The starting design was a 71-residue helical minibinder that had no well-defined predicted position on its target, an isochorismatase-like domain-containing protein from Lactococcus.

Target sequence: MTKALLVIDLQNGVGPLFEFEKIIQNINQRICEFREKAEPIIFIQHQSVGLAEGSEPWQFVSELAIKPDDIVIAKTQGNAFYKTELKQTLDNLGIDALEICGAQTEYCVDATVKAAYYAGYQISVTPNAFSTVDTQEFPASKINKFYWGMWSWLSESSPLV

Starting binder sequence: NEEARAFFRFQLRIFERQGGDEYRPDFTNLLYSPFLANHLVSQGMSREEIKSYVEGLTDEELERVLDELAR

All structures and binding effects described here were computed, not measured. Each trial made substitutions in the best binder so far, called the parent.

In trial 1, with F27V/N38S engineered into the binder, the target was predicted to find it an essentially unchanged partner. Both substitutions shortened side chains on helix 2. Neither design could be placed reliably enough to compare contacts, and the starting design remained the parent.

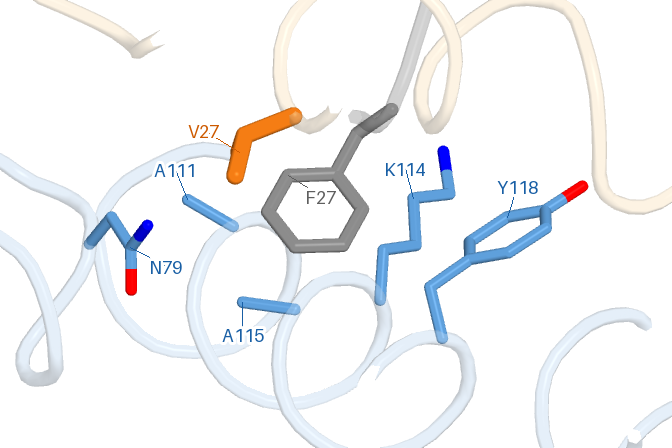
F27V near target Lys114, Ala115 and Tyr118, with the old side chain gray, the new one orange and target residues blue. The close-ups each come from a single predicted structure, whose polar contacts are dashed; some don't hold up in repeat predictions, and the text doesn't count them.

In trial 2, F7Y/D26N was predicted to roughly preserve the parent's affinity. It added a hydroxyl on helix 1 and removed a negative charge from helix 2, but the binder's position stayed uncertain. Neither substitution was kept.

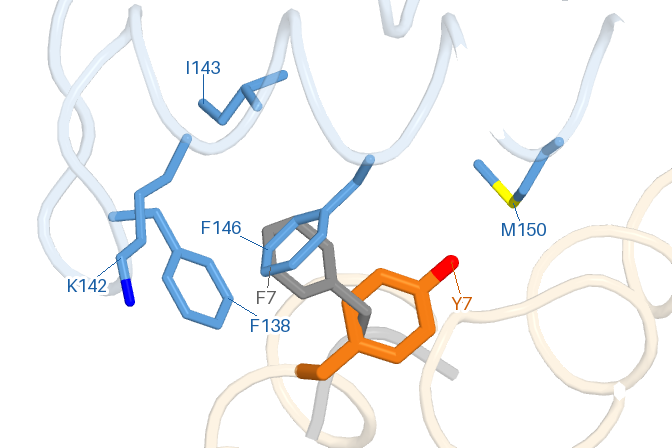
F7Y near target Phe138, Ile143 and Phe146.

Trial 3 was E3Y/Q11E; relative to the parent, modelled binding deteriorated. Helix 1 traded an acid for an aromatic ring at one position and gained an acid at another. With no dependable placement before or after, contacts could not explain the decline, and the pair was dropped.

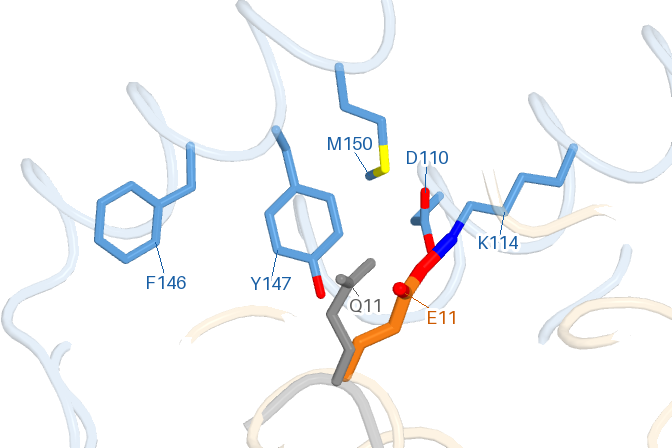
Q11E near target Asp110, Phe146 and Tyr147.

With D26A/E55A introduced in trial 4, the target was expected to find the binder a tighter partner. The binder now settled into a definite position, although neither Ala26 on helix 2 nor Ala55 on helix 3 touched the target consistently. Removing two carboxylates may have eased electrostatic repulsion, or alanine may have steadied the helices. Their effects could not be separated, and both were carried forward.

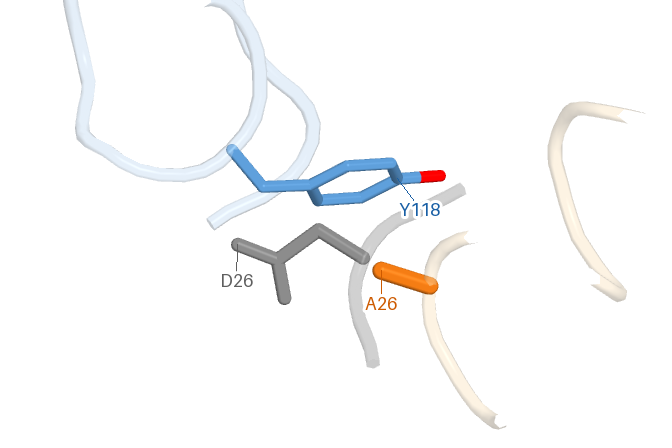
D26A near target Tyr118.

In trial 5, A6L/P34L was predicted to enhance affinity over the parent. On helix 1, Leu6 only grazed target Phe138, as the alanine had. On helix 2, Pro34 had rested on target Met150, whereas Leu34 reached Trp153 and Leu154 as well. Elsewhere, binder Leu30 met target Lys114, binder Ala37 met target Leu160, and binder Arg47 gained a hydrogen bond to target Ser152.

Leucine plausibly covered this hydrophobic patch better while restoring the backbone hydrogen bond that proline cannot donate, though P34L was not tested alone. The variant became the parent.

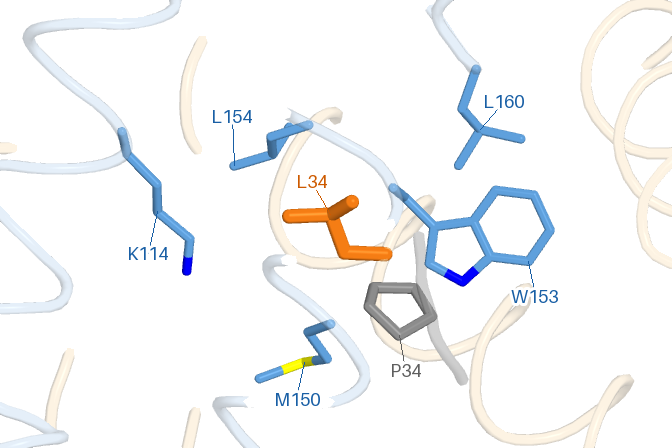
P34L near target Met150, Trp153 and Leu154.

Trial 6 was F10Y/A37S; computed binding deteriorated sharply. In the parent, Phe10 on helix 1 lay among target Glu106, Thr135, Glu137, Phe138 and Ile143, and Ala37 on helix 2 sat against target Trp153 and Leu160. The variant could no longer be placed reliably and was discarded. Each substitution added a hydroxyl at a packed site, where it may have crowded its neighbors or lacked a hydrogen-bond partner.

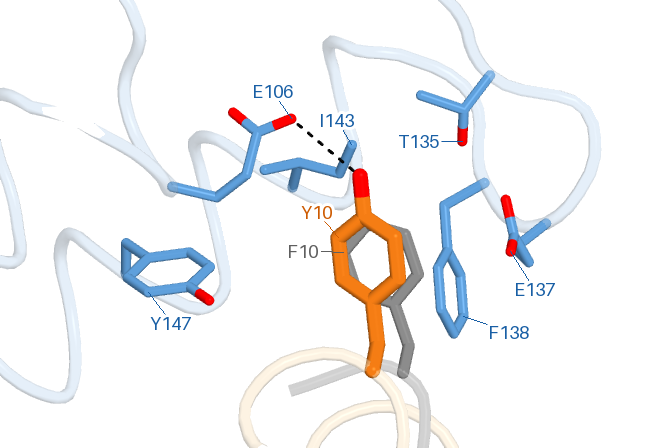
F10Y near target Glu106, Phe138 and Ile143.

With Q11I/L34E in trial 7, the binder was predicted to hold the target about as tightly as before. On helix 1, Gln11 had touched target Tyr147 and Met150, while Ile11 touched Phe146 and Tyr147. Glu34 gave up leucine's packing against target Trp153 and Leu154, but hydrogen-bonded to Trp153 and lay against Phe146, Gly149 and Met150. Among other shifts, binder Gln18 gained a hydrogen bond to the backbone of target Glu106, and binder Glu3 lost its salt bridge to target Lys142. Gains and losses apparently balanced, and the parent was retained.

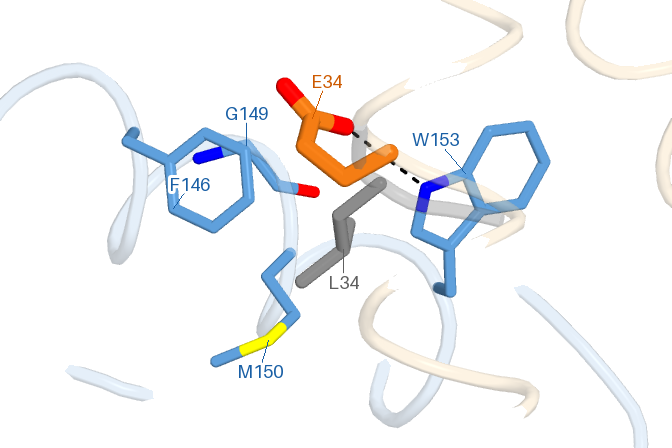
L34E near target Phe146, Gly149, Met150 and Trp153.

In trial 8, E22D/F27L/A37V was predicted to reduce affinity. The loop residue Glu22 had only brushed target Tyr82, but on helix 2, Phe27 had lain against target Ala115 and Tyr118, and Ala37 against target Trp153 and Leu160. None of the replacements held a consistent contact, and binder Arg47 lost its hydrogen bond to target Ser152. Leucine may have lacked the ring's reach, and branched valine may have fitted poorly in alanine's space. All three were dropped.

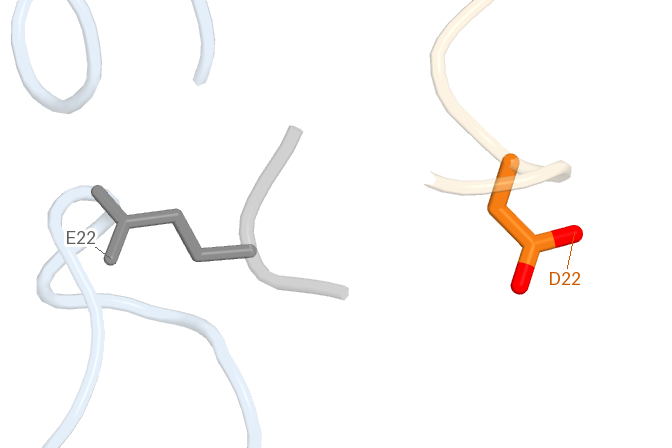
E22D, with no target residue close enough to be drawn.

Trial 9 was E3R/L6N; modelled binding fell far below the parent's. On helix 1, Glu3 had formed a salt bridge with target Lys142, and Leu6 had lightly touched target Phe138. The variant lost its defined position and was rejected. Placing a positive charge opposite the lysine was a likely cause, though asparagine, a poor helix former, could also have contributed.

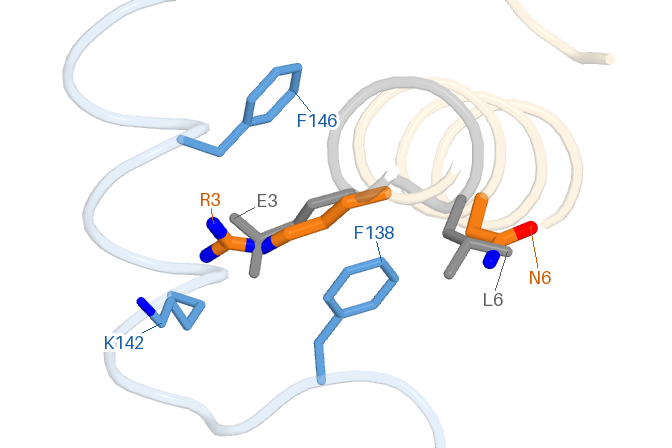
E3R/L6N near target Phe138, Lys142 and Phe146.

With F27Y/L30F engineered into helix 2 in trial 10, the target was predicted to find the binder a much tighter partner. Tyr27 kept the ring's contacts with target Ala115 and Tyr118 and added a hydrogen bond to the Ala115 backbone. Leu30 had touched target Lys114 and Tyr117, whereas Phe30 lay against Tyr117, Tyr118 and Val161. Binder Leu31 and Leu34 now met target Lys114, although a few contacts disappeared, including that of Leu34 with target Met150.

Two aromatic rings seemed to suit the target's adjacent tyrosines, and here an added hydroxyl had a partner available. Both substitutions entered the parent, with their separate shares unknown.

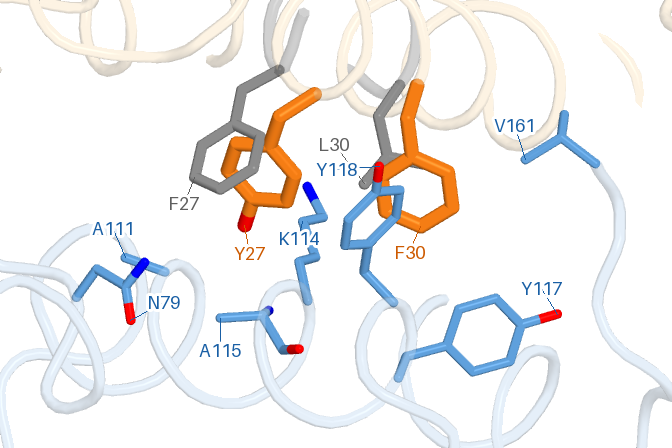
F27Y/L30F near target Ala115, Tyr117, Tyr118 and Val161.

In trial 11, K51R/D59L was predicted to reduce affinity greatly. On helix 3, Lys51 had leaned on target Leu160, while Arg51 formed a salt bridge with target Glu156 and a hydrogen bond to the Ser158 backbone. Position 59 on helix 4 made no lasting contact either way. Binder Phe30 and Leu34 gained packing, but Tyr27 lost both its hydrogen bond and its packing with target Ala115. The new bonds may have come at the cost of shifting helix 2, though the contacts did not clearly explain so large a decline. The parent stood.

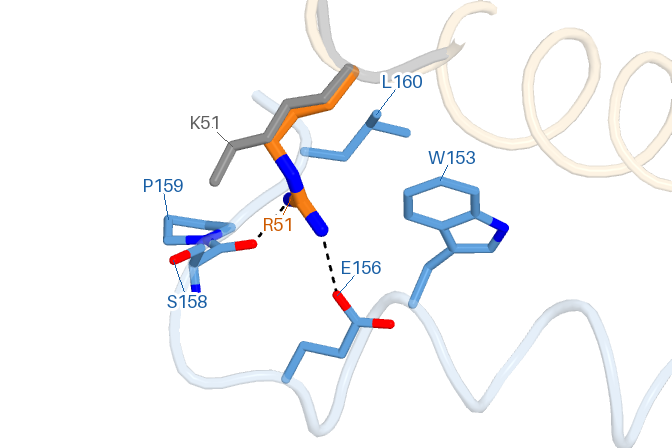
K51R near target Glu156, Ser158 and Leu160.

Trial 12 was E3L/E22G/R47K; computed binding deteriorated severely. Binder Glu3 had paired with target Lys142, and Glu22 had skimmed target Tyr82. On helix 3, Arg47 had formed a salt bridge with target Glu156 and hydrogen bonds to Ser157 and the Trp153 backbone. The variant had no reliable placement and was discarded. Leucine could not replace the first salt bridge, lysine probably could not reproduce arginine's several bonds, and glycine may have loosened the loop.

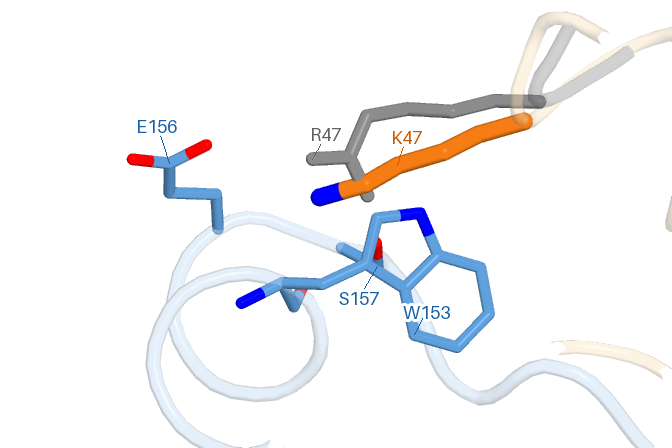
R47K near target Trp153, Glu156 and Ser157.

With F7L/V41E/S42T in trial 13, the binder was expected to hold the target more tightly. On helix 1, Leu7 retained phenylalanine's contacts with target Phe138 and Phe146 but not Tyr147. On helix 2, Val41 had rested against target Trp153, and Glu41 hydrogen-bonded to it. Position 42 still had no regular contact.

Binder Phe30 gained target Leu154 and binder Leu34 gained target Met150 and Trp153, while some packing on target Tyr82, Tyr107 and Ala115 was lost. The new hydrogen bond and the reseating of helix 2 may have outweighed those losses. All three substitutions were carried forward.

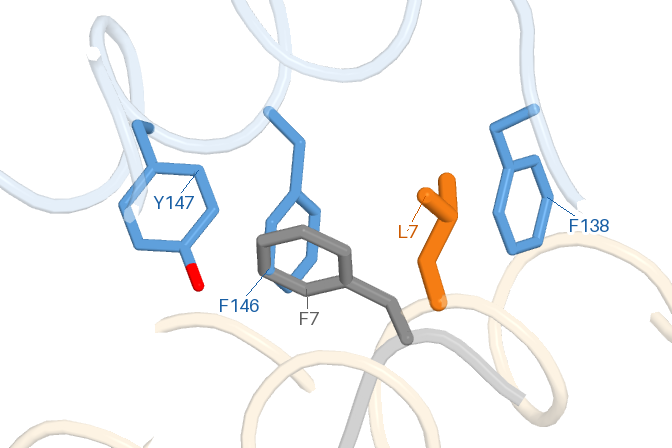
F7L near target Phe138, Phe146 and Tyr147.

In trial 14, R13N/R47W was predicted to lower affinity sharply. Arg13 on helix 1 had formed a salt bridge with target Glu137. Binder Arg47 had formed another with target Glu156, while also hydrogen-bonding to Ser152 and lying against Trp153. Neither neutral replacement could supply an ion pair, which probably explained why the binder's position became uncertain. The pair was not kept.

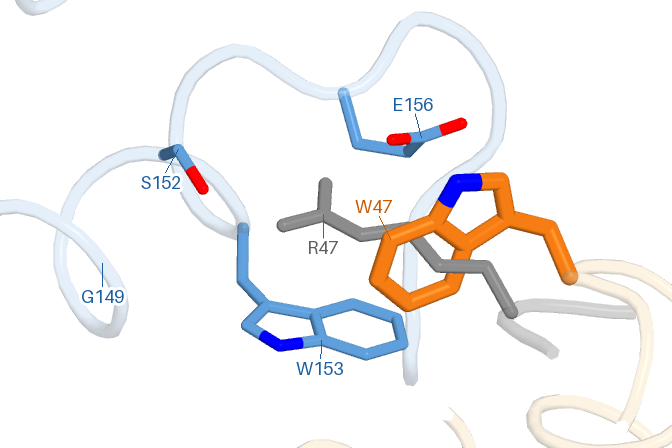
R47W near target Ser152, Trp153 and Glu156.

Trial 15 was N38M/I50R; modelled binding was much weaker than the parent's. On helix 2, Met38 still touched target Met150 but lacked asparagine's hydrogen bond to its backbone. On helix 3, Arg50 scarcely reached target Trp153, against which isoleucine had packed. Binder Arg47 also lost its hold on target Ser152 and Trp153, and binder Phe35 left target Met150. A second arginine so near Arg47 may have disturbed this patch, compounding the missing hydrogen bond. The variant was dropped.

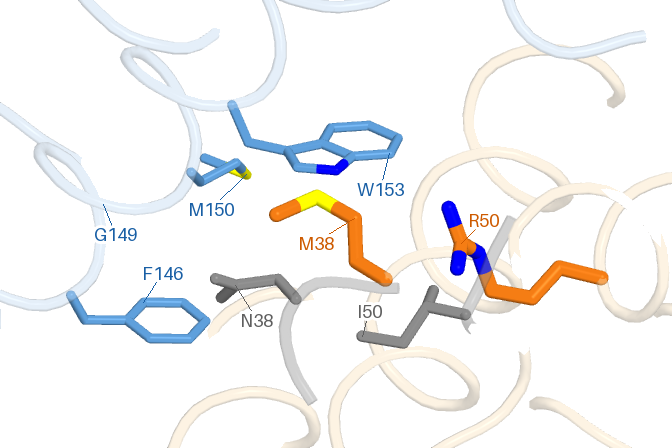
N38M/I50R near target Met150 and Trp153.

With A26D/R47L in trial 16, the target was predicted to find the binder a far looser partner. Binder Ala26 had just touched target Tyr118, and Arg47 had engaged target Ser152, Trp153 and Glu156. The variant could not be placed with confidence and was rejected. Leucine removed arginine's polar bonds, while Asp26 restored an acid present in the early, poorly placed designs, so either could have been responsible.

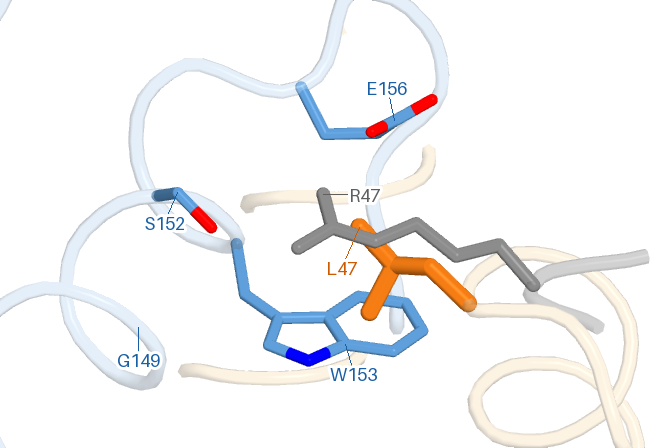
R47L near target Ser152, Trp153 and Glu156.

In trial 17, D21S/R24S was predicted to enhance affinity. Both positions lay in the loop between helices 1 and 2, with no persistent target contact before or after. Binder Gln18 regained target Tyr107, and binder Val54 lost target Leu160. These small shifts did not explain the gain, which may have reflected a change in loop shape. The variant became the parent.

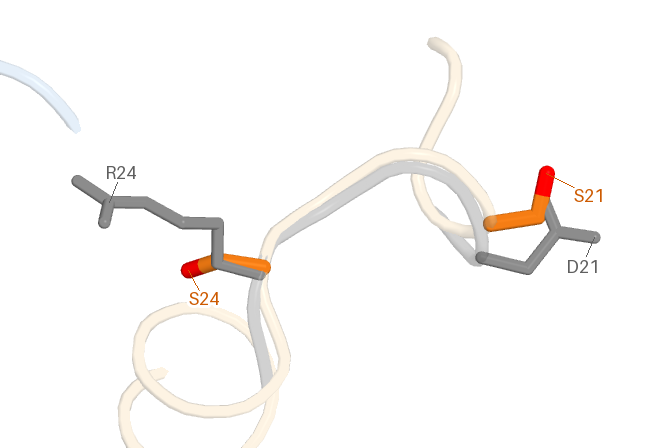
D21S/R24S, with no target residue close enough to be drawn.

Trial 18 was S33A/I50V; computed binding persisted essentially unchanged. On helix 2, Ala33 lost serine's marginal contact with target Leu160. On helix 3, Val50 packed against target Trp153 as isoleucine had, suggesting that a smaller hydrophobic side chain sufficed. Binder Lys51 lost its hydrogen bond to the backbone of target Ser158 at no evident net cost. The parent was retained.

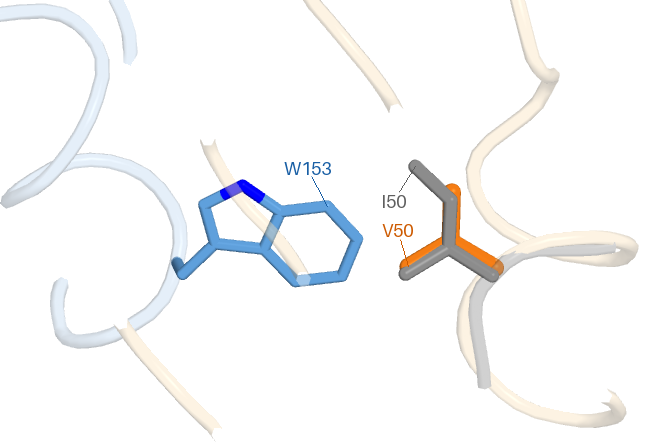
I50V near target Trp153.

The best design overall came from trial 17 and was predicted to bind far better than the start, with a confidently modelled interface. It carried A6L/F7L/D21S/R24S/D26A/F27Y/L30F/P34L/V41E/S42T/E55A.

Final binder sequence: NEEARLLFRFQLRIFERQGGSEYSPAYTNFLYSLFLANHLETQGMSREEIKSYVAGLTDEELERVLDELAR

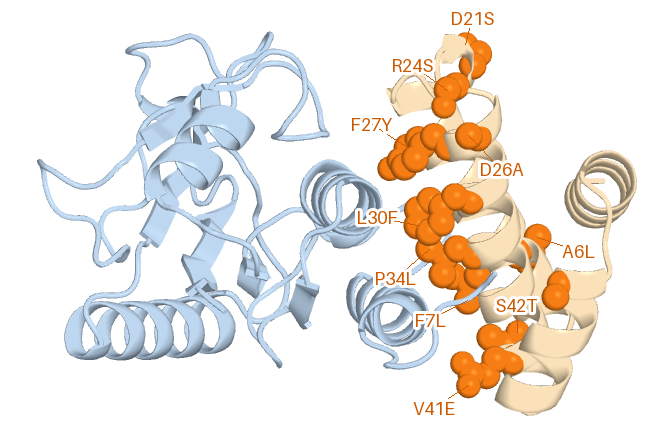
The final complex, with the target pale blue, the binder pale orange and side chains that differ from the start as orange spheres.

For this target, the predictions favored broad hydrophobic and aromatic packing flanked by matched charges, although every preference was inferred from substitutions made in groups. On helix 1, they favored Leu6, Leu7 and Phe10 around target Phe138, with an acid at position 3 for target Lys142 and arginine at 13 for target Glu137. On helix 2, they favored Tyr27 and Phe30 against target Ala115, Tyr117 and Tyr118. The target patch around Met150 and Trp153 was suited by binder Leu34, a small Ala37 and hydrogen-bonding Asn38 and Glu41, though glutamate at 34 was tolerated alongside Q11I. On helix 3, they favored Arg47 and Lys51 facing target Glu156, with isoleucine or valine at 50 against target Trp153.

Outside the main contacts, the predictions favored alanine at binder positions 26 and 55 and serine at 21 and 24. They disfavored every variant that replaced binder Glu3 or Arg47, along with combinations that enlarged Ala37, added a hydroxyl to Phe10, removed the polar groups of Arg13 or Asn38, or put arginine at 50 or 51.